Side-chain recognition of a YceD family protein by a minibinder

A binder that approaches acidic and nonpolar side chains together faces two demands: carboxylates need polar partners to replace their water, while hydrocarbon needs a closely fitting cover. The site considered here, on a YceD family protein from unclassified Limnohabitans, presents both. All structures and binding outcomes below come from computation, and none has been measured by experiment.

Target sequence: MQTPKNLHNLDIKAFAKAQTHLTGDTPVAAFERLAADCSGELTGHVSWVAQGAIDPEQRGKEDVWLHLEAKATVPLTCQRCLHPVPVALLIEQDFRFVADEATALAQDDASDEDLLVLEDSFDLMALIEDELLMGLPLVPMHEACLSERAPTSEEEEAILAEVKPNPFAVLASLKTGRH

Starting binder, 94 residues in four helices: DDDDDDRDEYLRRRFLRLIELLYRILFGDASDEDYREFRKYLRRFYRRLSKEGKRAFLAFMRAFRYAFGAKNKRKRKALIRLFLRFFFRFLASR

Backbone model:
């Protein structure tokens, strides 16, 4: 079992070479950025698993890999009634480490796994928090709120009709040359 | 230099895909696959941002979620405009 200091400063190459398997159960409150999105009392924990490996899919490249799983239930603000709603988060991701950012940019679209750039010091806790943050629902809501009705289809259509009809006009401004 | 141009092209391409998917989500014609792709590309866009860019993007996403609340249902086009303004400021500030 390692300390929080070690989890912020891992040698990911050694971790993968040793096929290290780590598990943890970290209070939600310890993830400061995630906790900032939560409402109410933070009594929950994030359970997580990190598994290092070298070339687990036998691609012949001897690359450093990380398999990450994390789960938690966090209280978010329901956007319909504004009371807390428990939201289950489930993260399961494979990461492959590459030598530099240029490689990650070139390979990202073709890779099923996510790409990370090798660093001398790897922050596993920051990665877990990033994945949890990106896993938050766009609009957290109860399935049925006790204190407020859902908008009708008419109300939703009226809201949608107020939106600009052509968001692709911005594409023309992004494609104008600056050379 | 060439590395900055490649990163900008990547971020621009990824952002354009995100805005297309967000449009479908906001206007109610998004499939389950569109939601999965949005989350995938959101994660990949975010991962390539600088530390400062990540901090700014998280602040923007918090404001975005708040504005979507029941009290703010009629401001959806303003949200798209804010998201686009964030992206243009991000590109301009490289």
């Amino acid at each position: 079992m390692q300390t929080p200091k070690n989890l912020h400063n891992l040698d990911i190459k050694a971790f993968a070479k040793a096929q290290t398997h780590l598990t943890g159960d970290t209070p939600v409150a310890a993830f400061e950025r995630l906790a900032a999105d939560c409402s109410g009392e933070l009594t929950g924990h994030v359970s997580w698993v990190a598994q290092g490996a070298i070339d687990p899919e036998q691609r012949g490249k001897e690359d450093v890999w990380l398999h990450l799983e994390a789960k938690a239930t966090v209280p978010l603000t329901c956007q319909r009634c504004l009371h807390p709603v428990p939201v289950a988060l489930l993260i399961e991701q494979d990461f492959r480490f590459v030598a530099d950012e240029a490689t990650a940019l070139a390979q990202d679209d073709a890779s099923d796994e996510d790409l990370l750039v090798l660093e001398d010091s790897f922050d596993l806790m920051a990665l877990i928090e990033d994945e949890l943050l990106m896993g938050l629902p766009l609009v957290p809501m109860h399935e049925a709120c006790l204190s407020e009705r859902a908008p009708t289809s008419e109300e939703e259509e009226a809201i949608l009709a107020e939106v600009k009809p052509n968001p692709f006009a911005v594409l023309a401004s992004l494609k104008t040359g600056r050379h | 230099d060439d590395d900055d141009d490649d990163r900008d092209e990547y971020l621009r391409r990824r952002f354009l895909r995100l805005i297309e998917l967000l449009y479908r989500i906001l206007f109610g014609d998004a499939s389950d696959e569109d939601y999965r792709e949005f989350r995938k590309y959101l994660r990949r866009f975010y991962r390539r941002l600088s530390k400062e860019g990540k901090r700014a993007f998280l602040a923007f996403m918090r404001a975005f979620r708040y504005a979507f609340g029941a009290k703010n249902k009629r401001k959806r086009k303003a949200l798209i405009r804010l998201f686009l303004r964030f992206f243009f400021r991000f590109l301009a500030s490289r």

Each mutant is built on, and compared with, the parent sequence, meaning the best design so far. Changes are always to the binder, and the residues it touches belong to the target.

1. D8Y/R47G. D8 has no steady contact, while R47, in helix 2, lies against target D114 and L116 and forms salt bridges with D114 and E131. For this binder, the pair is predicted to be binding-neutral, and the parent sequence stays. Neither new residue holds a contact, but the pose shifts and binder F60 and F86 reach target P167. Either the arginine contributes little on balance, or the new packing compensates.

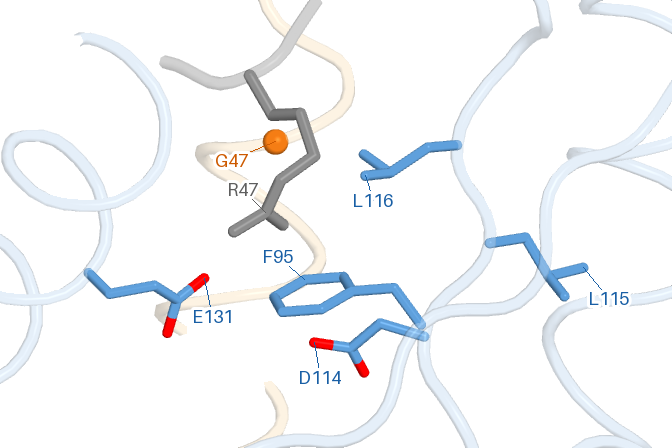
R47G near target D114, L116 and E131, with the old side chain gray, the new one orange and target residues blue. In every panel, a dashed line is a polar contact in that particular model; the text counts only contacts that most of the models share.

2. R44Y/K77L/F88Y. R44, in helix 2, pairs with target D114 and hydrogen-bonds to the backbone of D108, S111, D112 and E113. In helix 4, K77 lacks a steady partner and F88 rests on V170. The mutant is likely far looser than the parent sequence and is dropped. No reliable pose emerges, so any explanation is tentative. Tyrosine could hardly reproduce the arginine's many hydrogen bonds, but the other changes may share responsibility.

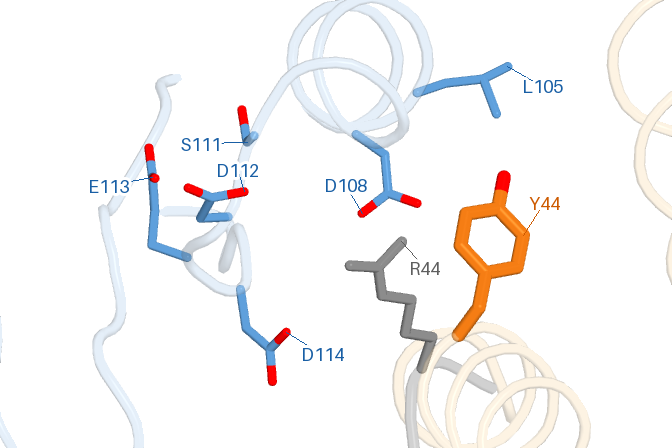
R44Y with target D108, S111, D112, E113 and D114.

3. Y10E/R14V. In helix 1, Y10 covers target L105 and D108 and hydrogen-bonds to D108, while R14 forms salt bridges with D108 and D109. The predicted effect is strongly unfavorable, and neither change is kept. E10 still touches L105 but brings negative charge close to D109, and V14 has no steady contact. The pose shifts, and binder R44 loses D114. Trading attraction for repulsion at this acidic patch probably explains the penalty.

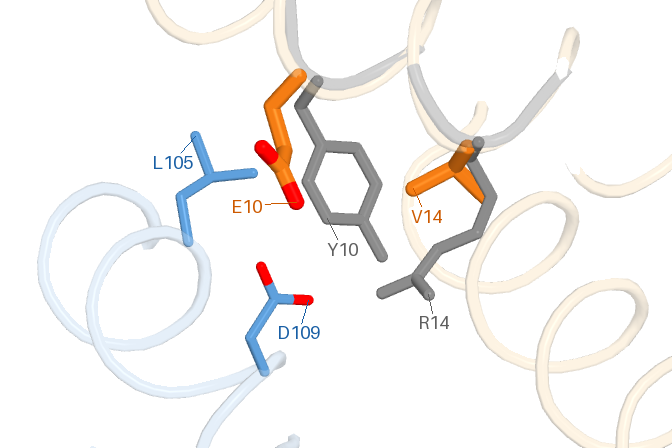
Y10E/R14V near target L105 and D109, with the old binder laid onto the new pose.

4. L42D/F87L. L42, in helix 2, sits against target M134, and F87, in helix 4, against L174. Computed binding deteriorates versus the parent sequence, which stands. D42 only grazes M134, whereas L87 finds L171, and binder I19 and Y23 gain F168. A carboxylate is a poor cover for methionine, making L42D the likelier cause, although it is not tested alone.

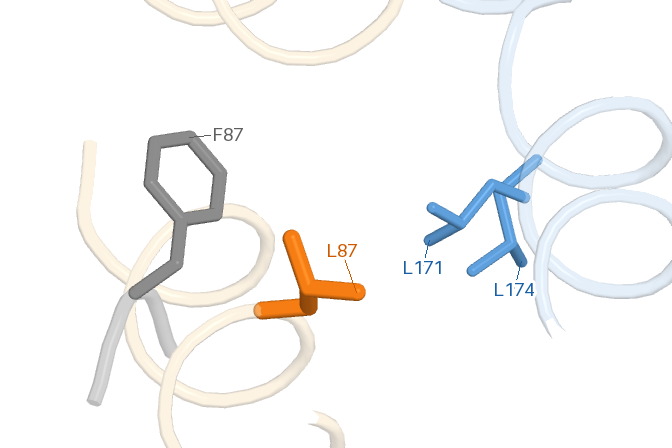
F87L with target L171 and L174.

5. Y66N/F88R. Y66, in helix 3, scarcely reaches target Q79, and F88 rests on V170. For this binder, the changes are predicted to make little difference, and they are not adopted. In a shifted pose, N66 remains marginal and R88 has no steady partner. The phenylalanine appears dispensable, which suggests that its loss alone does not explain mutant 2.

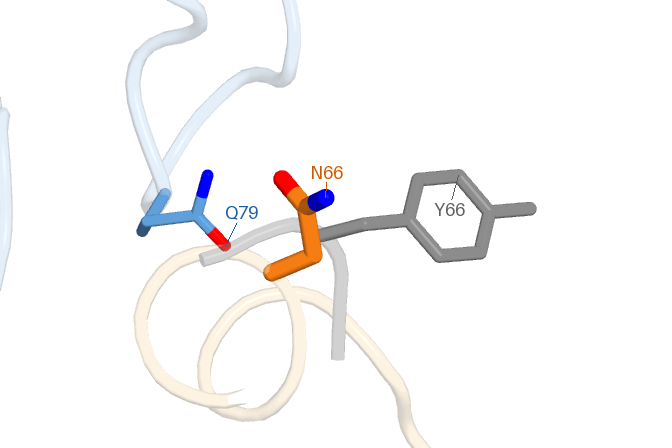
Y66N beside target Q79.

6. F57M/M61L. Both positions lie in helix 3, where F57 has no steady contact and M61 brushes target L138. The mutant is likely tighter and becomes the parent sequence. M57 also stays off the target, but L61 settles against M134. The pose shifts, adding packing between binder R48 and target E101, and between binder F68 and target L160. Leucine may fit the nonpolar surface better, though either change could act by reseating the helix.

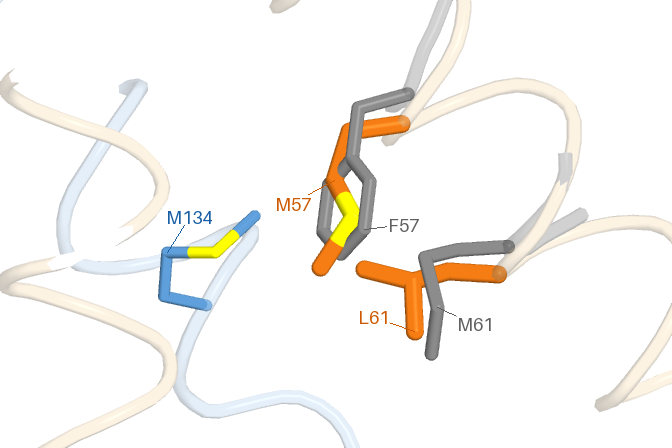
F57M/M61L near target M134, with the old binder laid onto the new pose.

7. R43K/R76K. R43, in helix 2, hydrogen-bonds to target Q93, lies against Q93 and M134, and forms salt bridges with D114 and E131. R76, in helix 4, touches V139. The predicted effect is unfavorable, and both arginines stay. K43 keeps the hydrogen bond, E131 and M134 but loses D114, while K76 loses V139 as the pose shifts. Charge is conserved, so the reach and broad, flat guanidinium of arginine probably matter at one or both positions.

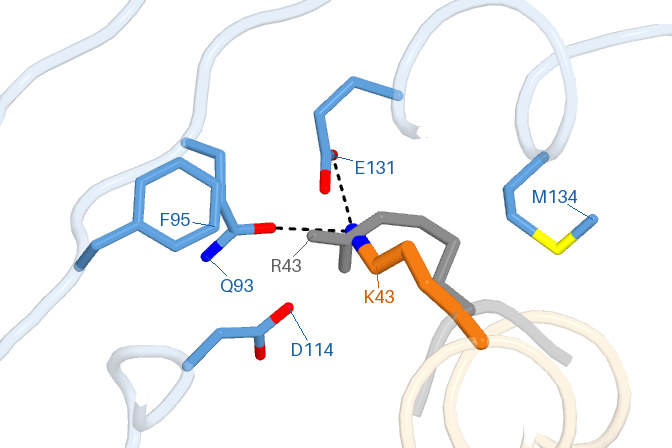
R43K among target Q93, D114, E131 and M134.

8. R14K/R47Y/Y66N. R14 pairs with target D108 and D109, and R47 with D114 and E131 while touching L116. In this parent, Y66 rests on T77 and hydrogen-bonds to the D37 backbone. Computed binding improves, and all three changes enter the parent sequence. K14 keeps only D109, and N66 makes glancing contacts. Y47, however, nestles among F95, D114, L116, L127 and M134 and hydrogen-bonds to E131. A ring with a polar tip suits this mixed pocket and plausibly drives the gain, though no mutant isolates it.

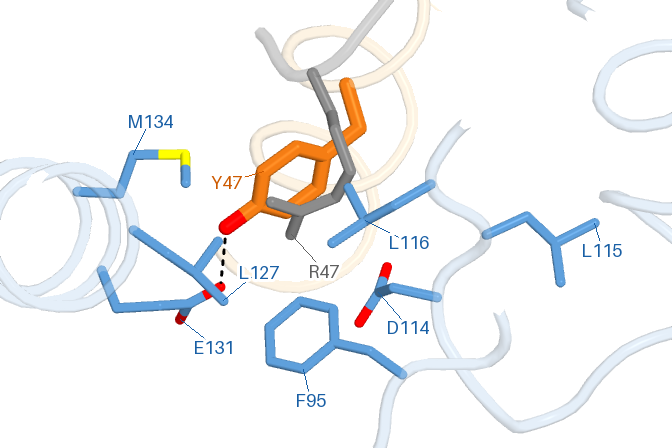
R47Y among target F95, D114, L116, L127, E131 and M134.

9. A59S/F68Y. A59, in helix 3, touches target P167. F68, in the following loop, lies against target L82, P151 and I159 and hydrogen-bonds to Q79 through its backbone. For this binder, the pair is expected to be binding-neutral, and it is set aside. S59 loses its contact, and Y68 retains only Q79 and L82. The lost packing may be peripheral, or offset by a new hydrogen bond from binder R39 to the target G135 backbone.

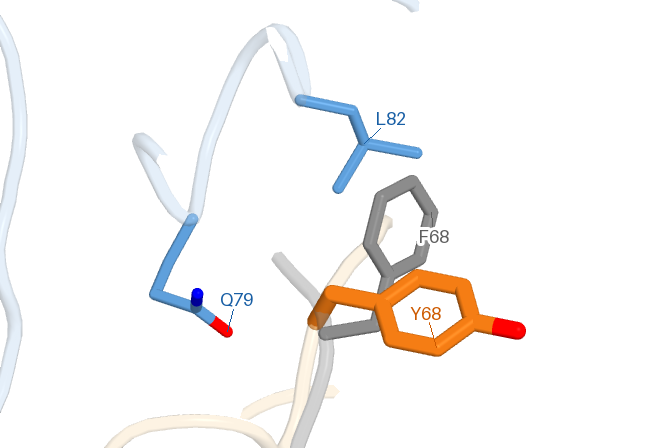
F68Y with target Q79 and L82, the old binder laid onto the new pose.

10. Y10I/R43M. Y10 covers target L105 and hydrogen-bonds to D108, while R43 engages Q93, D114 and M134. The mutant is likely looser than the parent sequence and is not retained. In a shifted pose, I10 touches only L105 and M43 lies against E131 and M134, while binder R13 loses D109. Both replacements preserve some packing but abandon polar bonds, which probably accounts for the decline.

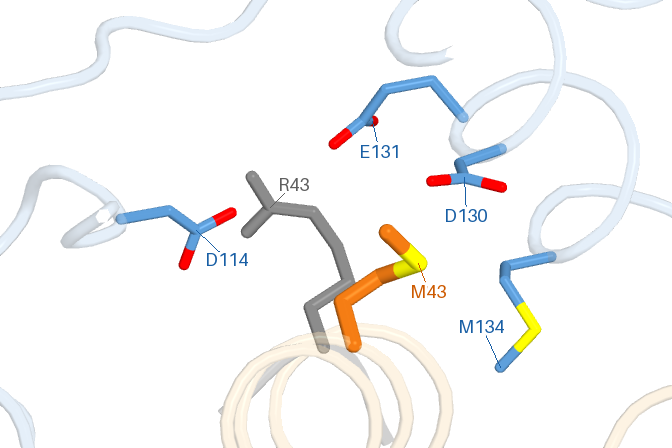
R43M near target D114, E131 and M134, with the old binder laid onto the new pose.

11. R44K/F68G. R44 pairs with target D114 and hydrogen-bonds to the backbone of D108, S111 and D112, while F68 touches Q79, L82, P151 and I159. The predicted effect is neutral, leaving the parent sequence in place. K44 keeps two of those backbone partners and moves its salt bridge to D108. G68 preserves the backbone bond to Q79. A cationic donor thus seems sufficient at 44, and the ring at 68 appears optional.

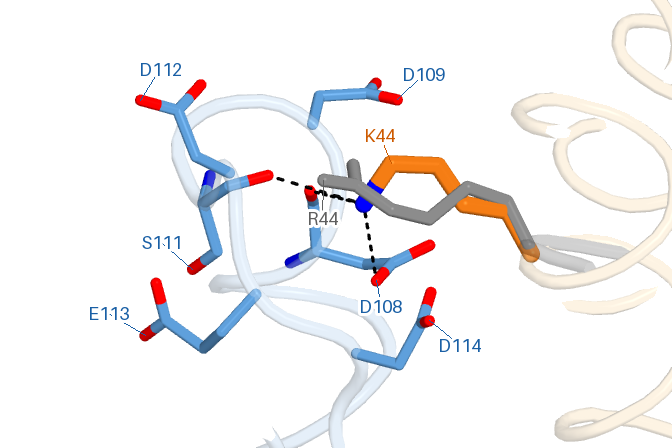
R44K with target D108, S111, D112 and D114.

12. I25W/R48S/R94E. I25, in helix 1, touches target L138, and the terminal R94 grazes K175. R48, in helix 2, pairs with E101 and D108, lies against L105 and hydrogen-bonds to the L115 backbone. Computed binding deteriorates sharply, and the mutant is discarded. The pose shifts, with W25 covering L138 and V139, while S48 and E94 hold no contacts. Serine is too short to replace the arginine's network, the likeliest cause, though the bulky tryptophan may also disturb the fit.

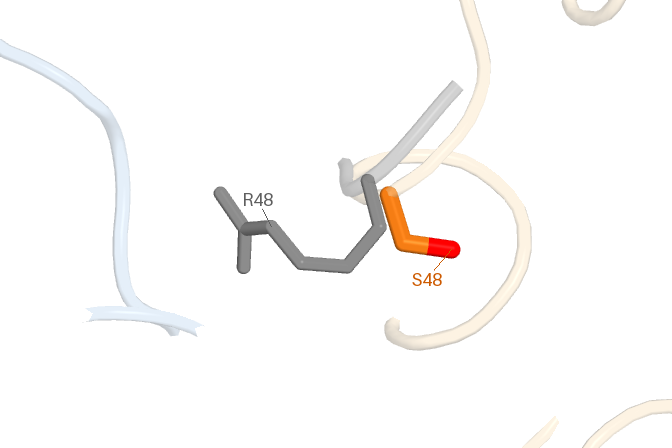
R48S, with the old binder laid onto the new pose and no target residue near enough to be drawn.

13. L49E/R65W. L49, in the loop after helix 2, has no steady contact. R65, in helix 3, pairs with target D37, hydrogen-bonds through its backbone to Q79 and lies along L136, P137, L138 and P140. For this binder, the changes are predicted to hinder binding, and they are not kept. W65 packs broadly and hydrogen-bonds to the P137 and L138 backbone, but loses the salt bridge and Q79. The pose shifts, and binder F64 leaves L138. The rigid ring may fit less well, or E49 may be costly near an acidic target.

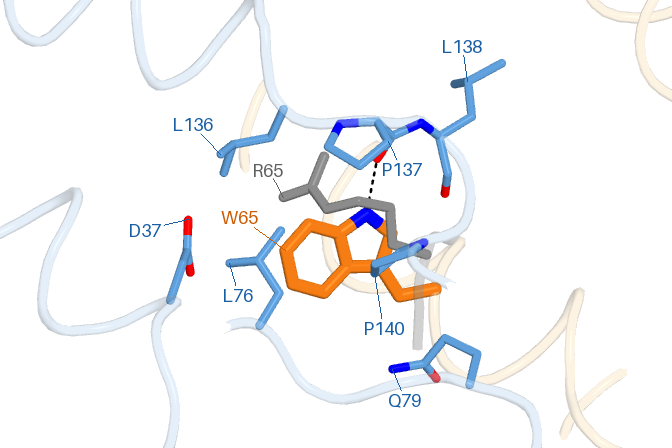
R65W among target D37, L76, L136, P137, L138 and P140, with the old binder laid onto the new pose.

14. F38I/L58F. F38, in helix 2, touches target L138, and L58, in helix 3, touches L133. The mutant is likely looser, so the parent sequence remains. I38 keeps L138 and F58 spreads over D130, L133 and M134, while binder F68 loses Q79 and R76 loses V139. The contacts at the changed positions do not explain the decline.

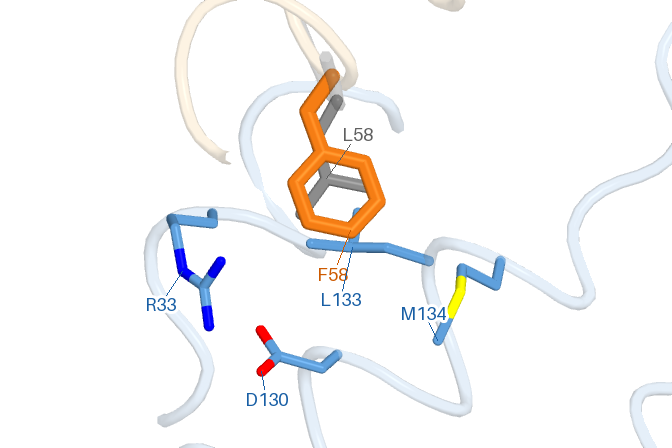
L58F with target D130, L133 and M134, the old binder laid onto the new pose.

15. F38H/R62E. F38 touches target L138, while R62, in helix 3, lies against A36 and D37 and hydrogen-bonds to the A36 backbone. The predicted effect is unfavorable, and neither change is adopted. The pose shifts, with H38 still on L138 and E62 placing its carboxylate beside D37. Repulsion is a plausible cause, but both mutants that replace F38 fare worse, so losing that ring may also matter.

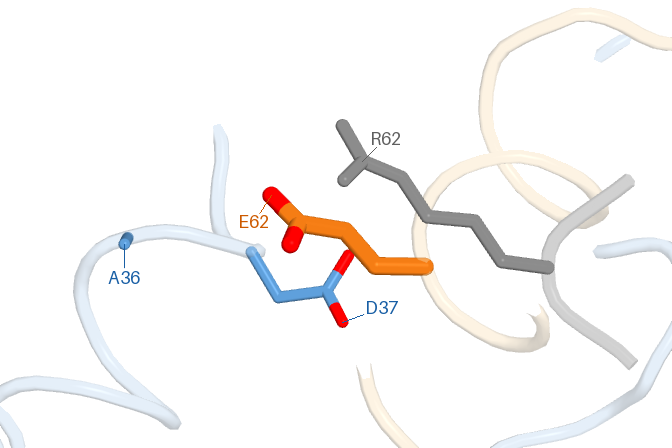
R62E beside target A36 and D37.

The best design overall is mutant 8, which carries R14K/R47Y/F57M/M61L/Y66N. It has a confidently modelled interface and is predicted to bind better than the starting design.

Final sequence: DDDDDDRDEYLRRKFLRLIELLYRILFGDASDEDYREFRKYLRRFYYRLSKEGKRAMLAFLRAFRNAFGAKNKRKRKALIRLFLRFFFRFLASR

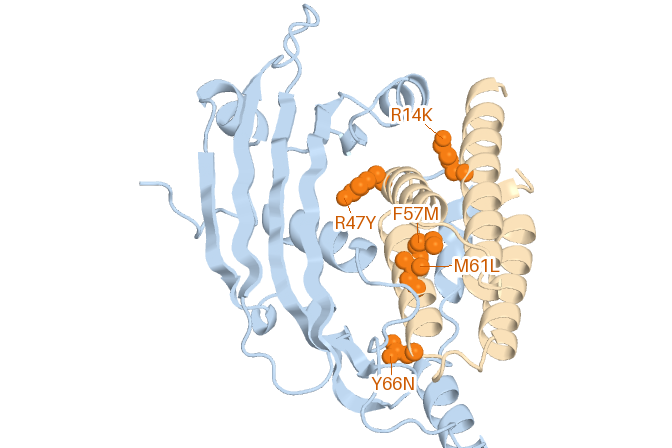
The final complex, with the target pale blue, the binder pale orange and side chains that differ from the start as orange spheres.

Although the changes come in groups and individual roles are inferred, the predictions favor cations and hydrogen-bond donors facing the target's acids. On the binder, this means arginine at 43 and 48, arginine or lysine at 14 and 44, and tyrosine at 10, with R62 and R65 retained near target D37. They also favor tyrosine at 47, in the mixed pocket around target F95, L116 and E131. Nonpolar cover comes from binder L42 on target M134, L58 on L133 and F38 on L138, with M57 and L61 best kept together. The rings at binder positions 68 and 88 seem less important.

The predictions argue against carboxylates near target D37, D109 or M134, and against replacing the polar networks of helices 1 and 2 with short or nonpolar side chains, position 47 being the tolerant exception. Larger rings at binder positions 25, 58 and 65 add packing, yet each appears in a mutant predicted to bind less well.